Designing a nanobody against a bacterial CENP-V/GFA domain-containing protein

The target is a CENP-V/GFA domain-containing protein from bacteria, with this sequence: MVASISGSIQGDECIESYFFCQHCGVYTVEVYWDMFSGDEKASVHGPVSKAEGDAQVELIGQCSRPWDKKCRCPAHLSYFGESLD

The starting binder is this nanobody, numbered sequentially along its chain: DVQLVESGGGLVQPGGSLRLSCAASGRTISDYAMGWFRQAPGKEREFVVAITSYGNNHDAVSLEGRFTISRDNAKNTVYLQINSLRPEDTAVYYCASRKSLSLAGRHRPGGYDYWGQGTLVTVSS

Modelled complex:
Amino acid sequence: MVASISGSIQGDECIESYFFCQHCGVYTVEVYWDMFSGDEKASVHGPVSKAEGDAQVELIGQCSRPWDKKCRCPAHLSYFGESLD
Amino acid sequence: DVQLVESGGGLVQPGGSLRLSCAASGRTISDYAMGWFRQAPGKEREFVVAITSYGNNHDAVSLEGRFTISRDNAKNTVYLQINSLRPEDTAVYYCASRKSLSLAGRHRPGGYDYWGQGTLVTVSS
């Protein structure tokens, strides 16, 4: 795992985790949801290009508290957009 | 700002198919995630399907894969293919866009910055 960021979106909590495959030269992203309803879901997304993944990892790295679902720093707002609680 | 205009709605019989279009203007959509939502009379706007800026598709599990999103960045247009139409699919269908990088917010209307005016799909009962 290269980077991870946690957020809360309309009461649902999520974790987005970035994995880089050095052999493949691409990222995969794992999205984990802890839904307000009590449902939990995980999904894997990819491939994400090295260029796109590197930019997202760099943005996440600007946050001092990427694990904090309640963080509203500039990096969190940039990453999650207006949907961030 | 992005302006979105949906088209292709109409009256169809159950079991039929439709293809909706969403023409974007103002900005290119290549950097945007795009989604389709629908709103039946008296109901909240609900998620149908989305496509990320890097091409991954996500649909609502309850729709059983009957809805497919695609994009043509050269035409600045997003499409919604609707198959095996049912009377409960009757709704106004909305195209929406978001610049957010997050994958997690794609299923919520509040996660989208720009919206079209909608196109009506009516499936006869």

Everything said here about binding is a prediction from a modelled interface, with structures and outcomes alike computed rather than measured.

We begin with T52→S, N56→T and G105→L, which together greatly tighten the binder's predicted hold on the target. The starting design has no dependable placement, whereas this mutant settles into one. In CDR2, S52 and T56 hydrogen-bond to E52 on a target helix, and in CDR3, L105 rests against the target's I9. Small hydroxyl groups suit a carboxylate, and leucine offers a nonpolar surface that glycine lacks, though we cannot divide the credit from this mutant. It becomes the best design so far.

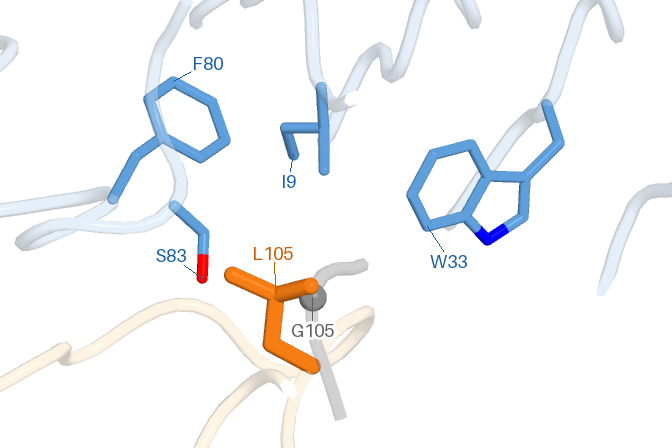
G105→L is shown with target I9, W33, F80 and S83, with the old residue in gray, the new in orange and the target's in blue. These views use one predicted model apiece and draw its polar contacts as dashes; only those that persist from model to model count as bonds in the text.

Next come S100→L, S102→W and L103→N, all in CDR3. Per the model, they probably lower affinity sharply, and the binder can no longer be placed reliably. Before the change, S100 hydrogen-bonds to the backbone of target Y79 and F80, S102 hydrogen-bonds to target E16, and L103 leans on target V29. Replacing small polar groups with bulk, and a nonpolar group with an amide, plausibly spoils that fit. We keep none of them.

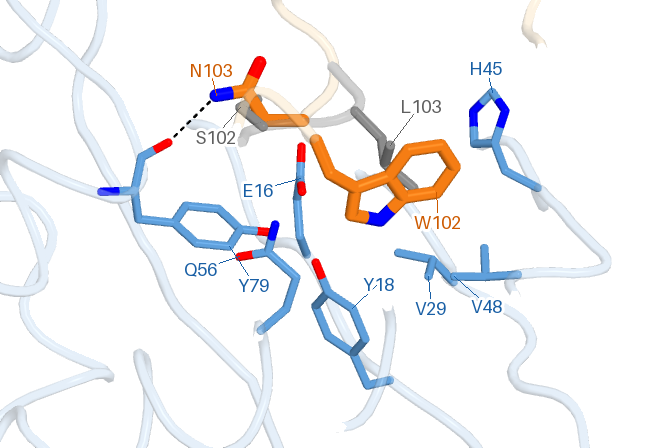
S102→W and L103→N are shown near target E16, V29, H45 and Y79.

For Y54→R, S102→Y and A104→I, the predicted consequence is a large loss in complex formation, again without a trustworthy pose. In the best design so far, Y54 of CDR2 lies along the target's helix at A51, E52 and A55, while A104 of CDR3 sits against target V31 and W33. Larger side chains at binder positions 102 and 104 may crowd the loop, but the lost tyrosine could matter too. The mutant is set aside.

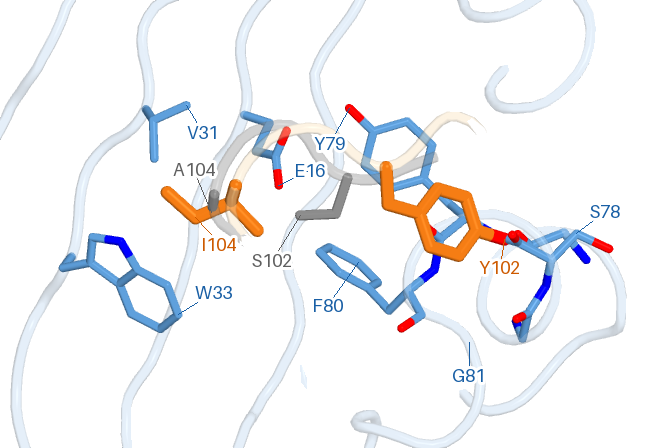
A104→I and S102→Y are laid onto the earlier design's pose, near target E16, V31, W33, Y79 and F80.

Here we examine H107→Y in CDR3, and predicted binding is diminished. H107 has no lasting contact with the target, whereas the tyrosine lies against target H45 and hydrogen-bonds to it. The binder's A104 also gains contact with target E16, and its L105 with target F80 and S83. These additions look favorable, so the contacts do not explain the result. We stay with histidine.

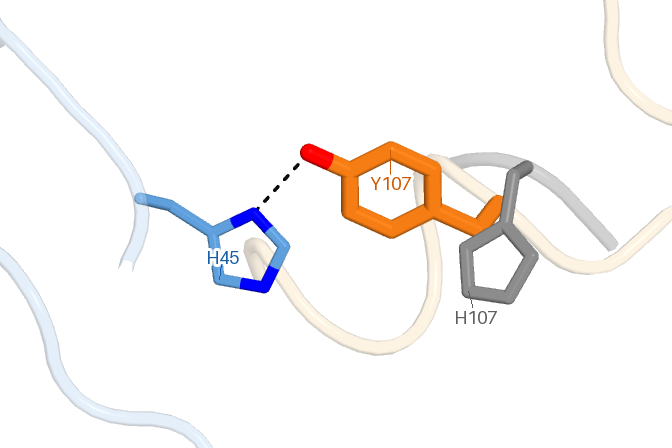
H107→Y is shown beside target H45.

H58→N, in CDR2, weakens predicted binding. Neither the histidine nor the asparagine touches the target consistently, so the contacts offer no explanation. An indirect effect on the loop's shape is possible, and H58 stays.

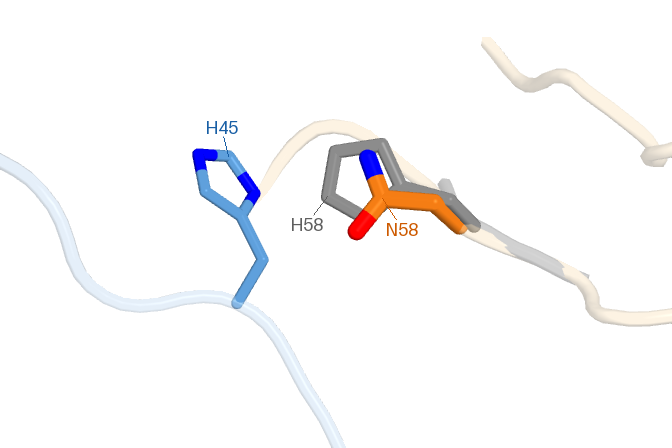
H58→N is shown with target H45.

Binding-wise, the mutant with Y54→E, K99→A and L101→K is predicted to be badly impaired, and its pose shifts. E54 loses the tyrosine's contacts with target A51 and A55 and remains against target E52, putting acid beside acid. In CDR3, position 99 only grazes target S78 either way, and K101 keeps the leucine's contacts with target Q56 and Y79, though it brings a charge to them. The binder's D113 is no longer close to the like-charged E82 of the target, but any relief is evidently outweighed. We discard all three mutations.

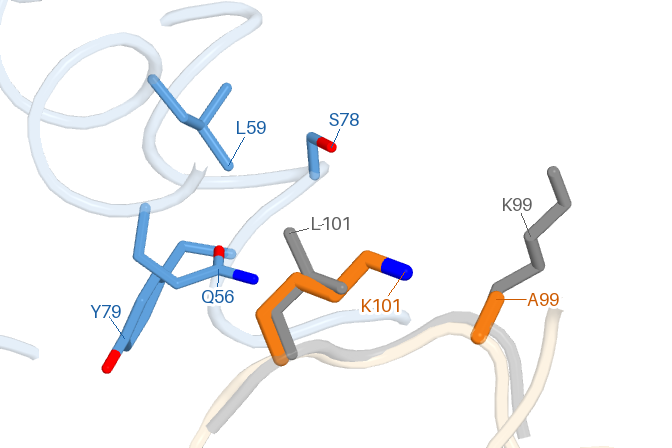
L101→K and K99→A are shown with target Q56, L59, S78 and Y79.

With L105→G, which restores the starting residue, the predicted hold loosens. Glycine gives up the contact with target I9 and merely brushes target W33. Elsewhere, the binder's Y54 loses target A51, its A104 loses target V31, and its G110 loses a backbone hydrogen bond to target S83. This isolates one of our first mutations and suggests that the leucine both covers a nonpolar patch and steadies its surroundings. L105 stays.

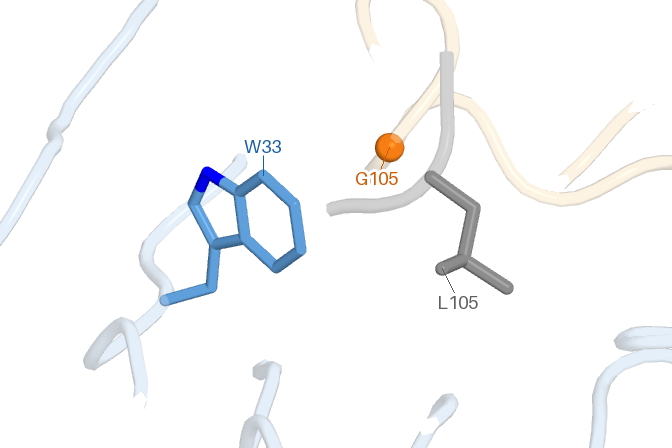
L105→G is shown near target W33, with the old binder laid onto the new pose.

According to the model, G111→A in CDR3 probably boosts affinity. Both residues only skim target S83, and hydrogen bonds actually disappear: those from the binder's S100 to the backbone of target Y79 and F80, and from its G110 to target S83. The contacts therefore do not account for the gain. Alanine allows fewer backbone conformations than glycine, so it may stiffen the loop usefully. This mutant is now the best design so far.

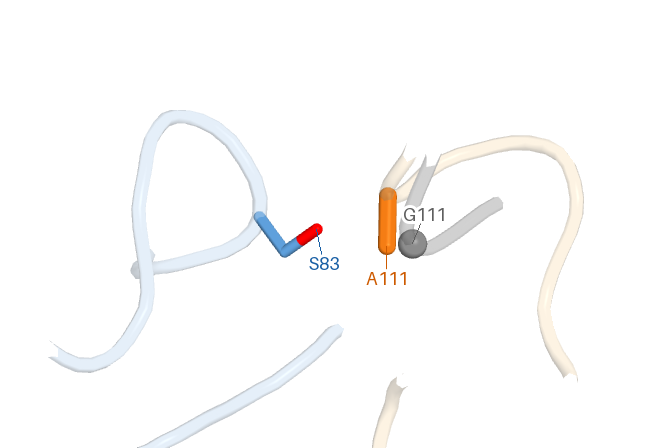
G111→A is shown beside target S83.

For S100→G, the model predicts a large loss in complex formation. The serine, by now resting against target F80, gives way to a residue that scarcely reaches target S78 and Y79. In this particular version of CDR3, the lost contact or the added flexibility may be costly. We continue with serine.

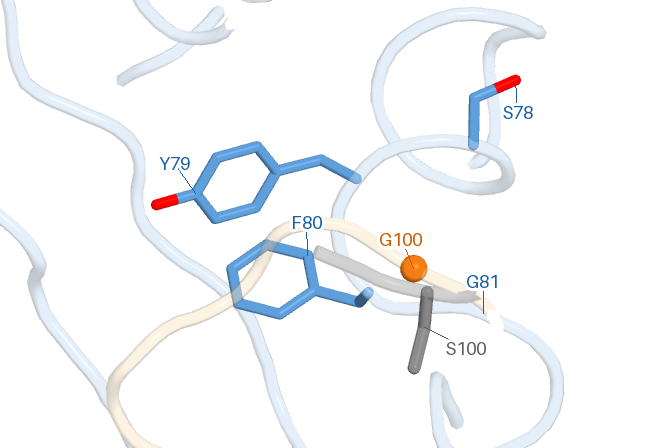
S100→G is shown with target S78, Y79, F80 and G81.

Now consider S102→H, L103→V and R108→E, all in CDR3. Predicted binding is greatly diminished. H102 keeps the backbone pairing with target Y79 but trades the hydrogen bond to target E16 for one to S83. V103 retains target V29 and adds V31 and H45, while E108 abandons the arginine's contact with target W33. The binder's A104 and L105 also lose target V31 and I9, respectively. An acid is probably a poor substitute for arginine against an aromatic ring, but no single mutation can be blamed, and none is kept.

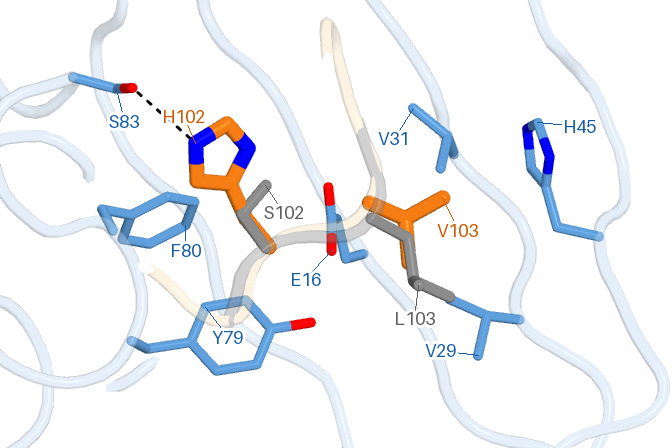
S102→H and L103→V are shown with target E16, V29, V31, H45, Y79 and S83.

Together, S52→Y, Y54→F and L103→W severely weaken predicted binding. Y52 lies against target E52 and Q56 without the serine's hydrogen bond, and the binder's T56 loses its bond to E52 as well. F54 touches target A55 in place of A51 and E52. W103 extends beyond target V29 to H45 and V48, while the binder's L105 loses target W33. The new aromatic contacts apparently cannot make up for what is disturbed, so we move on without them.

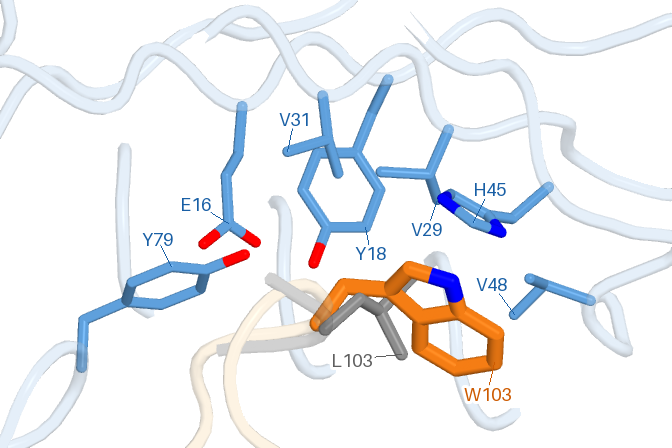
L103→W is shown with target E16, V29, H45 and V48.

As for Y32→D in CDR1, predicted binding is essentially unchanged. Neither residue makes steady contact with the target, which may be why so drastic a change of chemistry is tolerated. With no clear gain, Y32 remains.

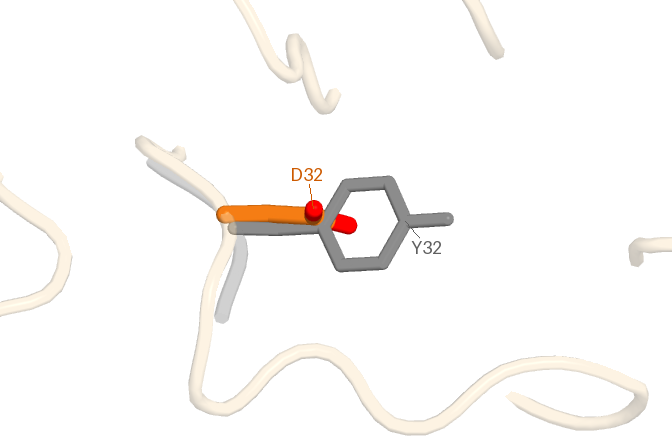
Y32→D is shown, with no target residue close enough to be drawn.

With S52→N, Y54→I and S102→I, the predicted hold loosens drastically, leaving no credible pose. These mutations replace the serines that hydrogen-bond to target E52 and E16, along with the ring that covers target A51 and E52. Isoleucine has no side-chain donor to offer E16, and the CDR2 and CDR3 footholds may be failing together. We drop this mutant.

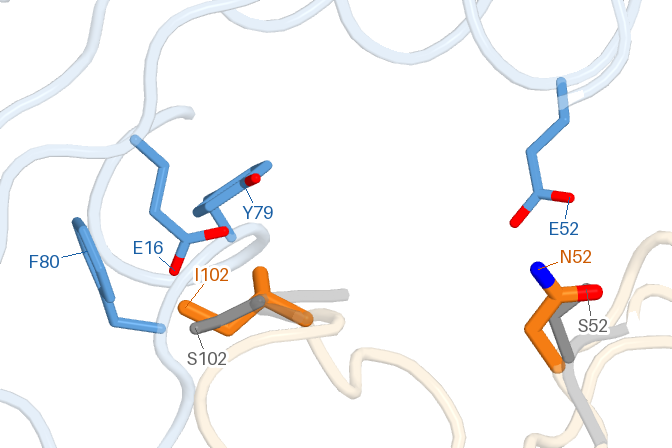
S102→I and S52→N are laid onto the earlier design's pose, near target E16, E52, Y79 and F80.

Per the model, S102→Q on its own probably lowers affinity. Glutamine preserves the backbone pairing with target Y79 and the contacts with Y79 and F80, but the hydrogen bond to target E16 is gone. The binder's A104 also loses target V31, and its R108 loses target W33. Being polar seems insufficient here: serine's short reach probably places its hydroxyl just where E16 can accept a bond. That reading fits the other replacements we have seen at this position, and S102 stays.

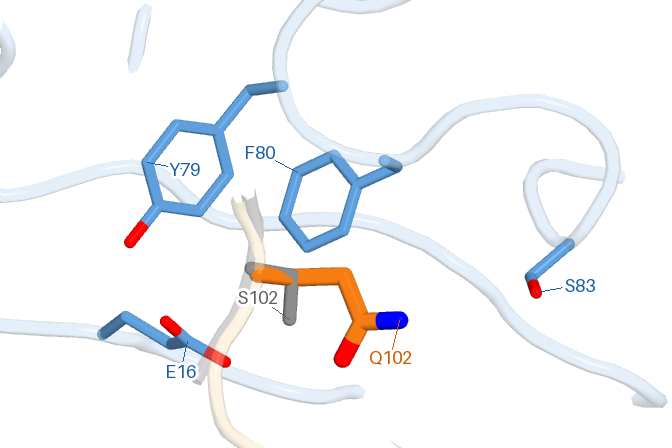
S102→Q is shown with target E16, Y79, F80 and S83.

L103→I brings a predicted gain in complex formation. The backbone hydrogen bond to target E16 and the contact with V29 persist, and isoleucine also reaches V31 and H45 on the target's strands. Branching closer to the backbone may fit this surface better. Valine made the same contacts in a losing mutant, but its companion mutations could have masked a benefit. We carry I103 forward in the best design so far.

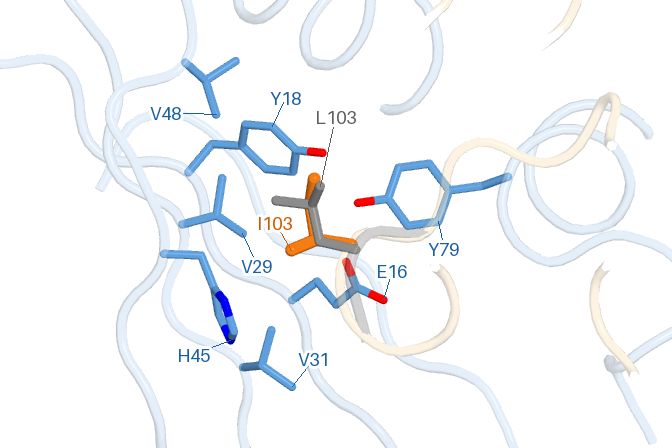
L103→I is shown with target E16, V29, V31 and H45.

Here we examine T28→S, S100→G and H107→Y together, and predicted binding is enhanced. Position 28, in CDR1, makes no steady target contact before or after. G100 again gives up target F80 and only grazes S78 and Y79, while Y107 again lies against target H45 and hydrogen-bonds to it. This time, the binder's R98 gains a hydrogen bond to the backbone of target F80, and its L101 gains a backbone hydrogen bond to target Q56 and contact with L59. Meanwhile, the binder's I103 loses target V31, and its R106 loses a hydrogen bond to target H45. S100→G and H107→Y each hurt when tried alone in earlier designs, so their effects seem to depend on their neighbors, perhaps through a resettling of CDR3. We keep all three without crediting any one.

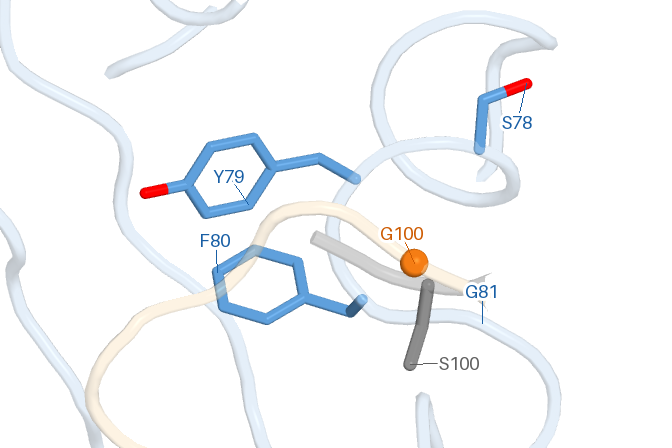
S100→G is shown with target S78, Y79, F80 and G81.

That mutant is the best overall, with a confidently modelled interface and far better predicted binding than the start. It carries T28→S, T52→S, N56→T, S100→G, L103→I, G105→L, H107→Y and G111→A, giving this sequence: DVQLVESGGGLVQPGGSLRLSCAASGRSISDYAMGWFRQAPGKEREFVVAISSYGTNHDAVSLEGRFTISRDNAKNTVYLQINSLRPEDTAVYYCASRKGLSIALRYRPGAYDYWGQGTLVTVSS

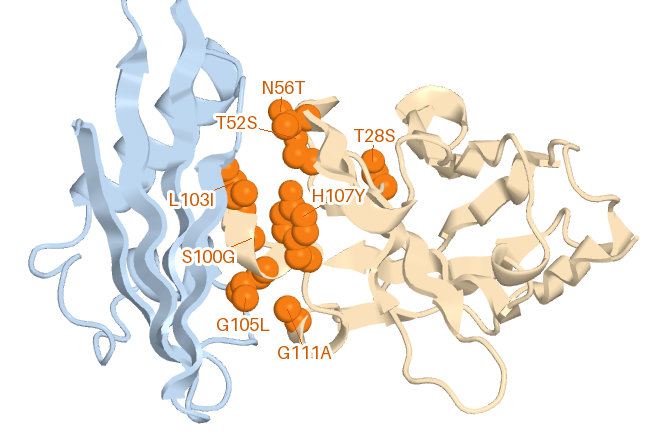
The whole final complex is shown with the target in pale blue, the binder in pale orange and the side chains that differ from the start as orange spheres.

So what does this target want? The predictions favor a CDR3 that bridges the target's strands and its helix at Y79 and F80. The binder's L101 and S102 pair with the backbone of target Y79, while the small hydroxyl of S102 and the backbones of I103 and A104 hydrogen-bond to target E16. Nonpolar side chains complete the fit: isoleucine at 103 against target V29 and H45, alanine at 104 against V31 and W33, and leucine at 105 against I9, W33 and F80. Single mutations support the choices at 102, 103 and 105 most directly, along with alanine at 111.

Around that core, the favored design meets the target's acids with donors and positive charges. The binder's S52, T56 and R106 engage target E52, with Y54 lying along the same helix, and its R108 forms a salt bridge with target D12 while resting on W33. The binder's D113 remains near target E82, a possible repulsion that was never tested directly.

The predictions argue against larger side chains at binder position 102 and against glycine at 105. With less certainty, because the mutations came in groups, they also disfavor bulk at 52 and 104, tryptophan or asparagine at 103, and acids at 54 and 108. They favor G100 and Y107 only in the final combination, so those residues are best judged together with the rest of the loop.